# Side-chain preferences of a minibinder against a Glycomycetaceae protein

A tryptophan one residue from the end of the target chain marks this site, which also takes in an aromatic helix face and a basic loop. The target is a mycothiol-dependent maleylpyruvate isomerase metal-binding domain-containing protein from Glycomycetaceae.

Target sequence: MVVVDHLDALRREGALLAEAADEVGLRAPVPTCPDWTIRDLLWHTGFIHRWAKTIVSEARQSRPDSSEIDLIAGPIPDDALLVEWYRESHAQLMRALEQAPLDLDCYHFLRAPSPLAFWTRRQAHETTIHRVDAESARGDEISPIDRDFAADGIDELLRGYHARRHSKVRSHIPKALHLHATDEPGGGSDWFLHITEEPLVTKRTFDGPVDCVLSGPVELLYLALWNRCRIDDLTVSGDTGVAKLWQNLSPIVWA

The binder has 64 residues, with an N-terminal loop and three helices.

Starting sequence: MKFENDTADELFVAYHLNLRRAEYKEKSPEGKKKIRELKKFIFDNFDELFPNEVENVNERRKEQ

In silico complex, binder last:
């Protein structure tokens, strides 16, 4: 996926998030974030948009410091204004990303082809996951996630987050975990995770034996990897201990 | 630890937002003051308290 695709997703997803939050109401609990209400979700996500917007629009070379976080967030809006404050936060980010030069040089925290490619991708996926959180509070079926976008989000998690030296996804005995998307025709339906004592290596093709397979629609794989649905909603075959290893070691909480 | 895979940058932001939210919800002036003191302690000592990887991929690329 390219910058334009991520911008289109971010526009759609921020609108859907705000719609769901407005329908449900600010005091509703968010089942996928047990300590949160919709108020907390909007405030978090709106701040993240303003934080990303500040870095992009000002071409910041490092993350804003503690004194600037309060300035970026601004005063906490009254409840009557919170949905509109979120919509404005999202709109400010959209403008900043759309107006950014292609050669933007700024702070970013995952490997990417460019800082602009990083920020559009990261904001699109974070907003999508929090849109699922908002719609889960509504209790209806969630809005669909495009298959290519879900596959892109799996790739970001595995090759961005878990490829880092800091990732705790490790095994003393090498394990091969296969993620198989059942609804993707042709190639590009598979991820092969090599879990060793070194940082996670993820391949899209692999001819050797695997220890465990997680299979399901690519949307469900994406949501499961972001802990928005249960691994039990997937088909698990082979050594289920490897699926448990992944569940125990992989969570990312605040992204 | 529940936050072991998060970046130091994500934790920095998350703790800041959580403490702002706690201060907002706290009704007593004494409680608000204690939360502000906790916030100052945490952020004055952040790298020591949360030795998660500090990641600035753009800056590392420039140094090579």
């Amino acid at each position: 996926m390219v910058v334009v695709d991520h911008l289109d997703a971010l526009r759609r997803e921020g609108a859907l998030l705000a719609e769901a939050a407005d329908e449900v109401g600010l005091r509703a609990p968010v089942p996928t974030c047990p300590d949160w209400t919709i108020r907390d979700l909007l405030w978090h996500t709106g701040f993240i948009h303003r934080w990303a917007k500040t870095i992009v629009s000002e071409a910041r070379q490092s993350r804003p410091d503690s004194s600037e976080i309060d300035l970026i967030a601004g005063p906490i809006p009254d409840d009557a204004l919170l949905v509109e404050w979120y919509r404005e936060s999202h709109a400010q980010l959209m403008r900043a990303l759309e107006q950014a030069p292609l050669d933007l040089d700024c702070y970013h925290f995952l490997r990417a082809p460019s800082p602009l490619a990083f920020w559009t991708r990261r904001q699109a996926h974070e907003t999508t996951i929090h849109r699922v959180d908002a719609e889960s509070a509504r209790g209806d079926e969630i809005s669909p996630i495009d298959r290519d976008f879900a596959a892109d989000g799996i790739d970001e998690l595995l090759r961005g987050y878990h490829a880092r030296r800091h990732s705790k996804v490790r095994s003393h005995i090498p394990k091969a975990l296969h993620l198989h998307a059942t609804d993707e025709p042709g190639g590009g339906s598979d991820w092969f995770l090599h879990i060793t004592e070194e940082p996670l290596v993820t391949k899209r093709t692999f001819d050797g034996p695997v220890d465990c397979v997680l299979s399901g629609p690519v949307e469900l794989l994406y949501l499961a990897l972001w802990n928005r649905c249960r691994i039990d909603d997937l088909t698990v075959s082979g050594d289920t201990g490897v699926a448990k290893l992944w569940q125990n070691l992989s969570p990312i909480v605040w992204a | 630890m529940k936050f072991e895979n998060d970046t130091a940058d994500e934790l920095f932001v998350a703790y800041h937002l959580n403490l702002r939210r706690a201060e907002y919800k706290e009704k007593s002036p004494e409680g608000k003051k204690k939360i502000r003191e906790l916030k100052k302690f945490i952020f004055d000592n952040f790298d020591e308290l949360f030795p998660n990887e500090v990641e600035n991929v753009n800056e590392r690329r420039k140094e090579q």

Structures and outcomes alike are computed rather than measured, and each change in binding reflects how a structure prediction model rates that variant's interface. Each round makes one substitution in the reference, the best design so far.

## The N-terminal loop and helix 3

Round 1 tests N5V. Binder Asn5 lies against target His162, Lys168 and Ile252 and hydrogen-bonds to the backbone of Lys168, Leu249, Ser250 and Pro251. The variant ranks worse. Valine, whose side chain cannot form those bonds, ends up beside target Cys33 and Trp36, suggesting that the loop has lost an anchor.

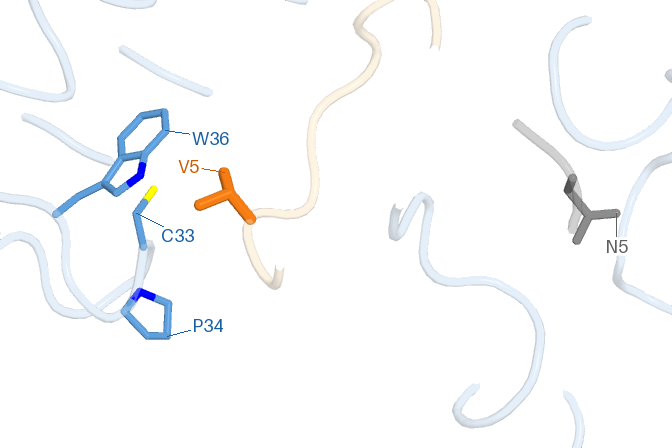
N5V near target Cys33, Pro34 and Trp36, with the old binder overlaid on the new pose (old side chain gray, new orange, target residues blue). Dashes in these pictures mark polar contacts in a single prediction; the discussion ignores those that don't recur across predictions.

Round 2 makes E53L, where binder Glu53 rests against target His166. Computed binding goes down sharply. The binder can no longer be placed reliably; losing an acid beside the basic loop is one possible cause.

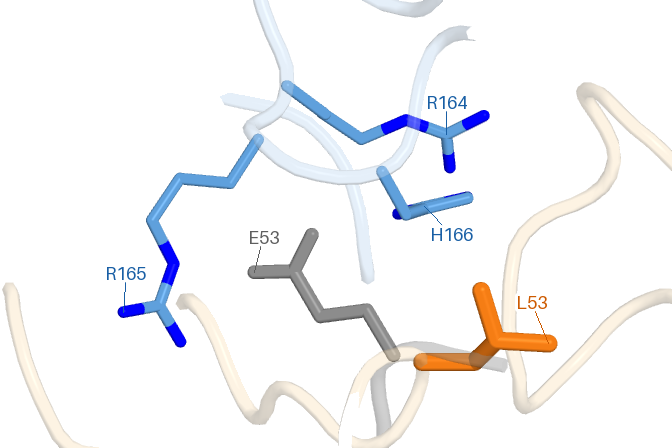
E53L with target Arg164, Arg165 and His166.

In round 3, E55K reverses the charge of binder Glu55, which touches target Phe109. This design ranks far worse. Its position on the target is uncertain, so repulsion from the site's arginines is only a conjecture.

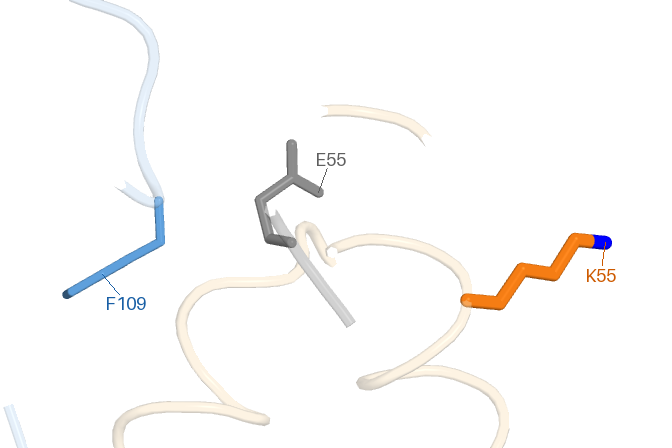
E55K overlaid on the earlier pose, with target Phe109.

Round 4 introduces D6L. Binder Asp6 contacts target Ile252 and Val253 and hydrogen-bonds to the backbone of Val253 and Trp254. Computed binding goes up substantially, and D6L enters the reference. Leucine lies against Val253 and Trp254, while binder Lys2 and Glu4 pair with the backbone of target Ala255 and Val253. Glu4 also gains a salt bridge to target Lys168. A nonpolar side chain probably seats the loop better along this hydrophobic tail, outweighing contacts lost elsewhere.

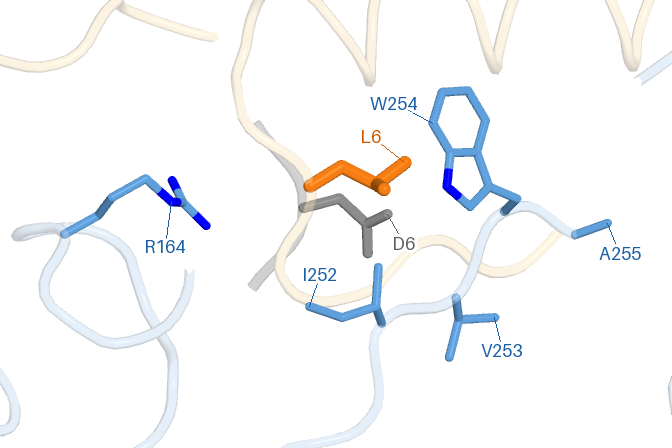
D6L with target Arg164 and Ile252 through Ala255.

## The patch around target Ser66

Round 5 adds a hydroxyl, through F43Y, to binder Phe43, which sits against target Ser66. The ranking holds about level, and the reference is retained. Tyrosine also reaches target Ile69, but binder Phe12 loses target Asp65 and Ser66, perhaps an even trade.

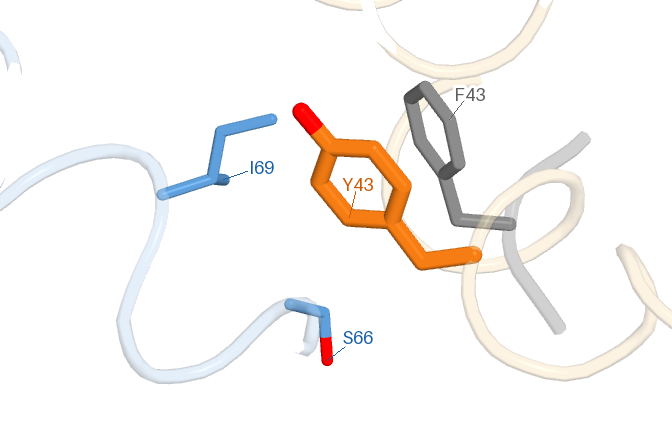
F43Y with target Ser66 and Ile69.

Round 6 tests H16A. Binder His16 hydrogen-bonds to target Ser66 and touches Ile69. Computed binding is essentially unchanged, and the substitution is not kept. Alanine still meets Ile69, so the ring and its hydrogen bond appear dispensable.

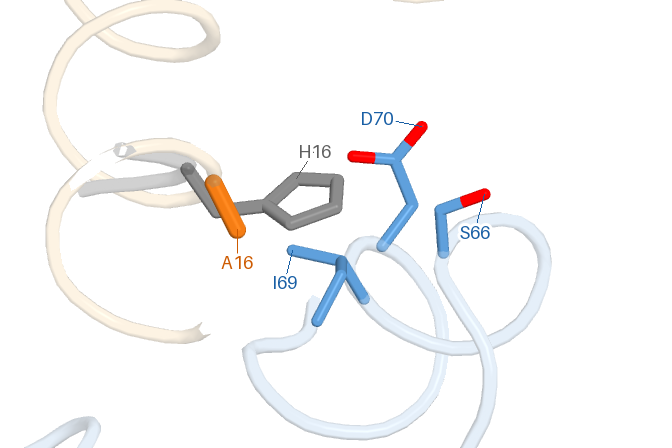
H16A with target Ser66, Ile69 and Asp70.

## The target's tail and basic loop

Round 7 applies N5W to binder Asn5, which bonds to the backbone of both the target's tail and its basic loop. The result ranks far worse. No dependable arrangement emerges, plausibly because the indole is too bulky and cannot reproduce the amide's bonds.

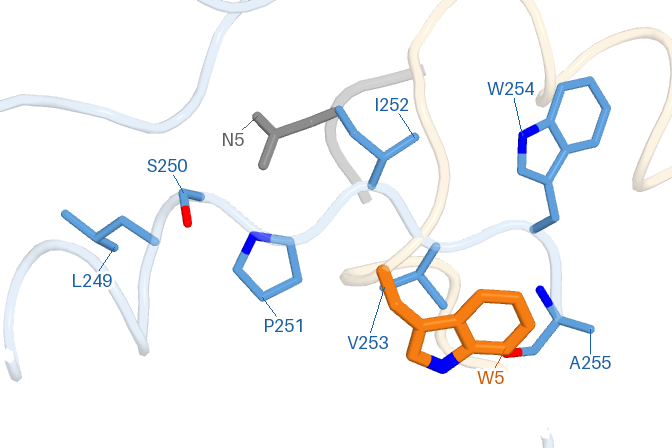
N5W overlaid on the earlier pose, with target Leu249 through Ala255.

Round 8 makes N56E at binder Asn56, which has no consistent target partner in the reference. Computed binding goes up, and the substitution is carried forward. Glutamate forms a salt bridge with target Arg164 and hydrogen-bonds to the backbone of Arg165 and His166; binder Asn52 also engages His166. The added reach and negative charge likely suit this basic loop.

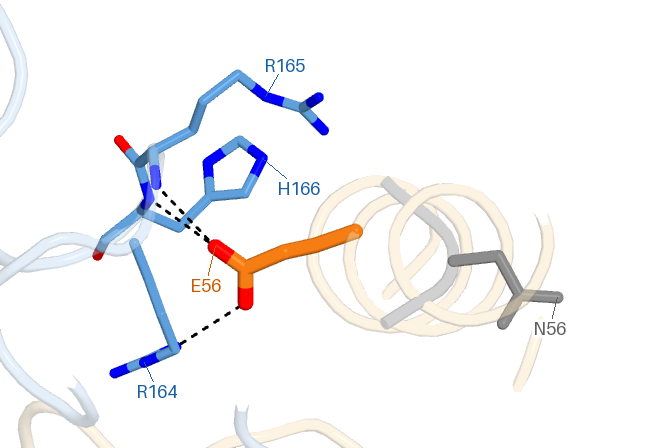
N56E with target Arg164, Arg165 and His166, the old binder overlaid on the new pose.

## The aromatic surfaces

In round 9, L17F enlarges binder Leu17, which meets target His44 and Phe47. The variant ranks about the same and is set aside. Phenylalanine additionally reaches target Trp36 and Trp43; the contacts do not explain why this brings no benefit.

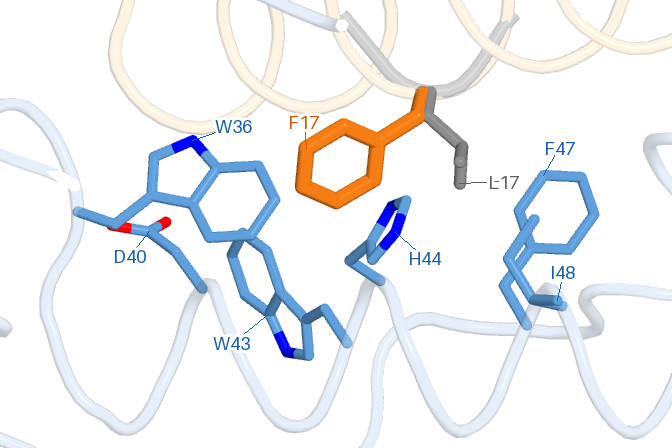
L17F with target Trp36, Asp40, Trp43, His44, Phe47 and Ile48.

Round 10 tests R60F, where binder Arg60 lies along target Phe109, Leu110 and Arg111. It ranks better and becomes the reference. Phenylalanine keeps those partners and adds target His108, to which binder Arg61 now hydrogen-bonds, although binder Glu63 loses its salt bridge to Arg111. The ring probably covers this loop well without placing a positive charge beside Arg111.

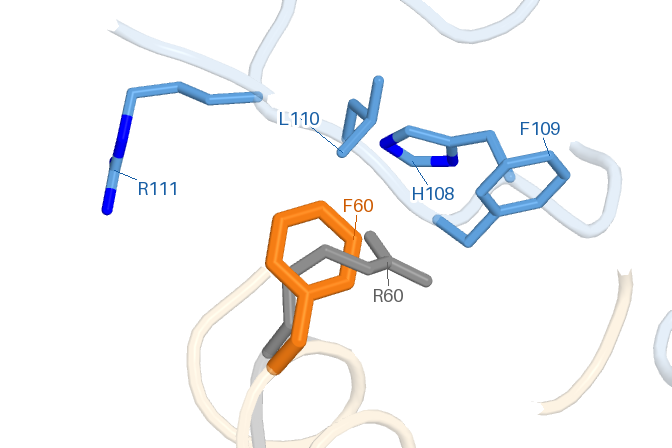
R60F with target His108 through Arg111.

Round 11 repeats L17F in the updated reference, with binder Leu17 still against target His44 and Phe47. Computed binding hardly moves, so leucine stays. The ring adds target Trp36, Asp40 and Trp43, showing that wider contact need not improve the ranking.

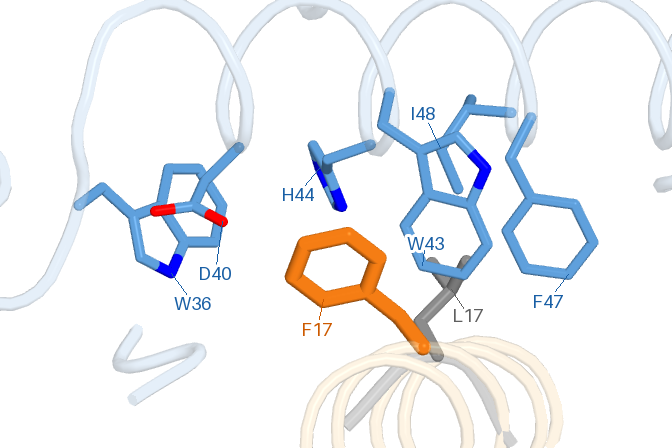
L17F beside target Trp36, Asp40, Trp43, His44, Phe47 and Ile48.

## Polar contacts across the interface

Round 12 places N5Y at binder Asn5, still bonded to the backbone of target Lys168 and Leu249 through Pro251. Computed binding goes down. Tyrosine bonds to target Lys168, Val169 and Leu249, but no longer to Ser250 or Pro251, and binder Leu6 loses target Val253. Together with the valine and tryptophan results, this suggests that a compact amide best matches these backbone groups.

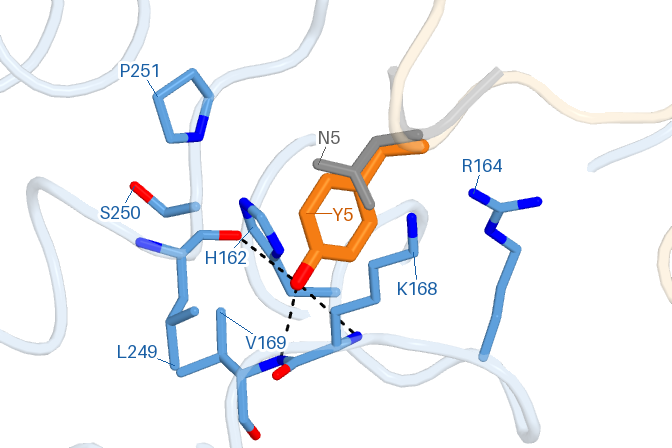
N5Y with target His162, Arg164, Lys168, Val169 and Leu249 through Pro251.

Round 13 makes R61Y. Binder Arg61 leans on target Tyr107 and hydrogen-bonds to His108. The design ranks far worse. Tyrosine exchanges both partners for target Arg111, and contacts along binder helix 1 change too. Arginine's long hydrogen-bonding side chain may help hold helix 3 in place.

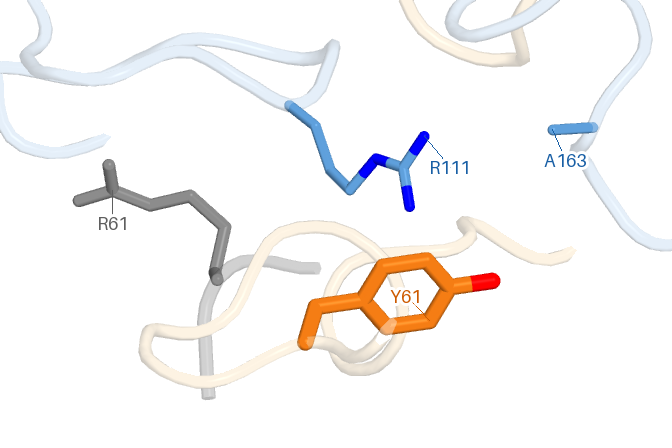
R61Y with target Arg111 and Ala163, the old binder overlaid on the new pose.

In round 14, R20S shortens binder Arg20, which touches target Trp43 and hydrogen-bonds to the backbone of Gly74. Computed binding goes down steeply. Serine finds no lasting partner, the binder shifts, and its Glu4 loses the backbone pairing with target Val253. Arginine's reach seems to help set the overall orientation.

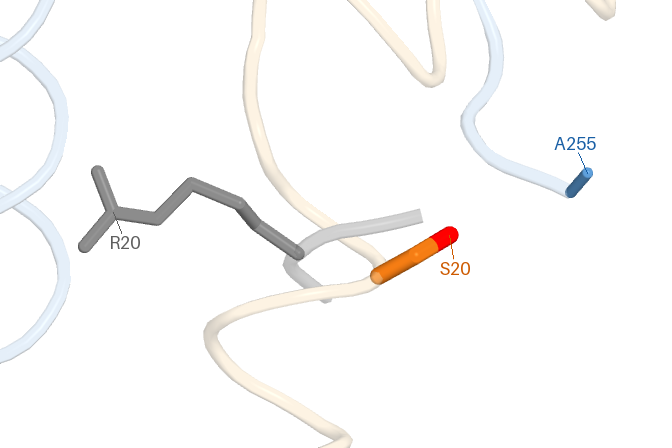
R20S with target Ala255, the old binder overlaid on the new pose.

Round 15 tests D9L. Binder Asp9 sits against target Trp51 and Phe109, with a salt bridge to Arg63 and a hydrogen bond to Tyr107. The variant ranks far worse. Leucine touches only target Ile48 and Trp51, and the displaced binder brings its Glu10 near the like-charged target Glu126. Despite its aromatic surroundings, this position apparently depends on the carboxylate's polar links.

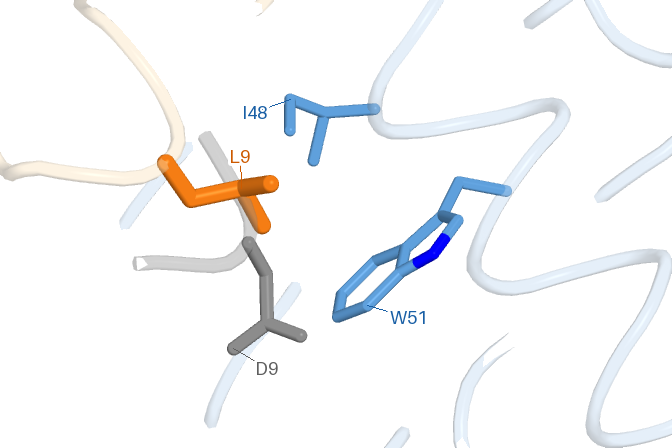
D9L with target Ile48 and Trp51, the old binder overlaid on the new pose.

## Binder helices 2 and 3

Round 16 introduces F43L at binder Phe43, beside target Ser66. Computed binding goes up, and F43L joins the reference. Leucine keeps that contact, binder Asp44 gains a hydrogen bond to Ser66, and binder Lys25 forms a salt bridge with target Asp40. Since tyrosine is neutral here, a smaller side chain may let helix 2 settle more closely than either ring does.

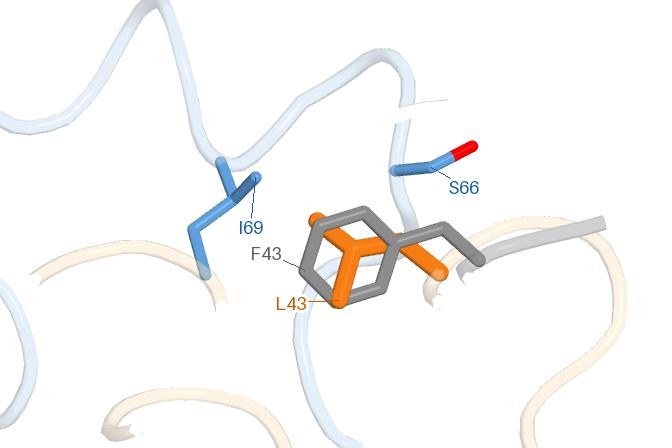
F43L with target Ser66 and Ile69.

Round 17 makes N52T, where binder Asn52 only grazes target His166. The ranking is much the same, and asparagine remains. Threonine's contact is just as marginal, consistent with a peripheral position.

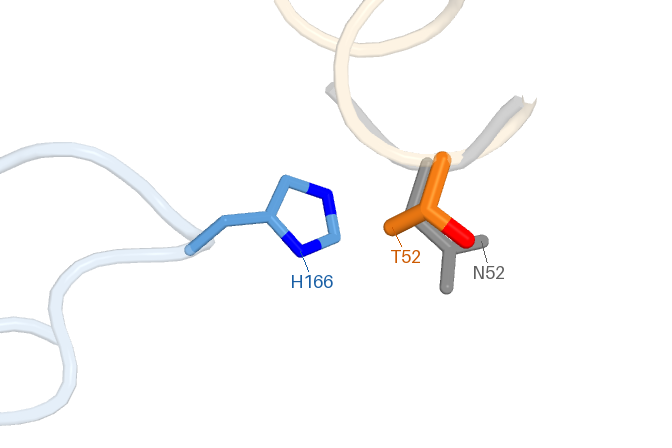
N52T with target His166.

Round 18 tests E56P. Binder Glu56 pairs with target Arg164 and bonds to the backbone of Arg165 and His166. This variant ranks worse. Proline makes no persistent target contact, and binder Leu6 loses its backbone hydrogen bond to Arg164. The missing carboxylate is the likely cause, although proline may also strain helix 3.

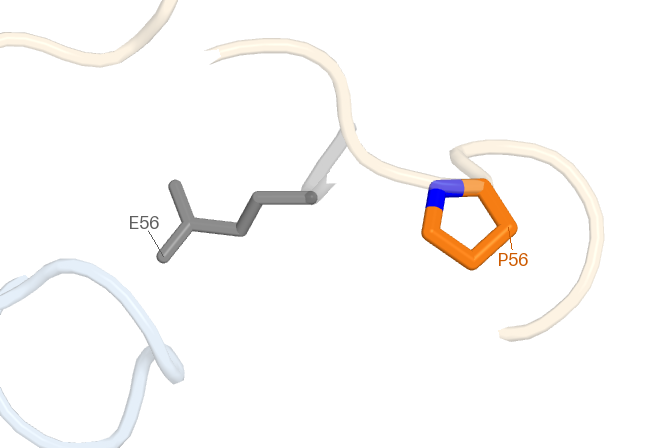
E56P with the old binder overlaid on the new pose and no target residue near enough to draw.

## The assembled interface

The best design carries D6L, F43L, N56E and R60F. It ranks far better than the start, and its interface is predicted with confidence.

Final sequence: MKFENLTADELFVAYHLNLRRAEYKEKSPEGKKKIRELKKFILDNFDELFPNEVEEVNEFRKEQ

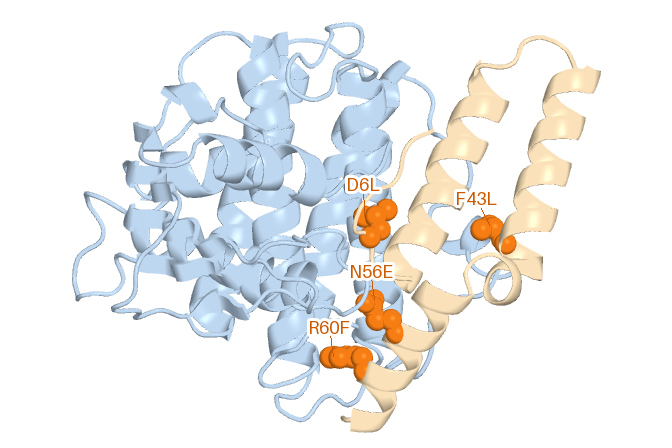
The final complex, with the target pale blue, the binder pale orange and side chains that differ from the start as orange spheres.

The predictions favor a binder with well-placed polar anchors: a compact amide at position 5 for the target's backbone, an acid at 9 for target Arg63 and Tyr107, and glutamate at 56 for the target loop around Arg164. They also favor arginine at binder positions 20 and 61 and, with less structural support, glutamate at 53 and 55.

Nonpolar side chains are preferred where binder Leu6 meets target Val253 and Trp254, binder Phe60 covers target His108 through Arg111, and binder Leu43 adjoins target Ser66. Binder positions 16, 17 and 52 tolerate the substitutions tried without benefiting. The predictions disfavor shortening the polar anchors, replacing them with hydrophobic or aromatic residues, and placing lysine at 55 or proline at 56.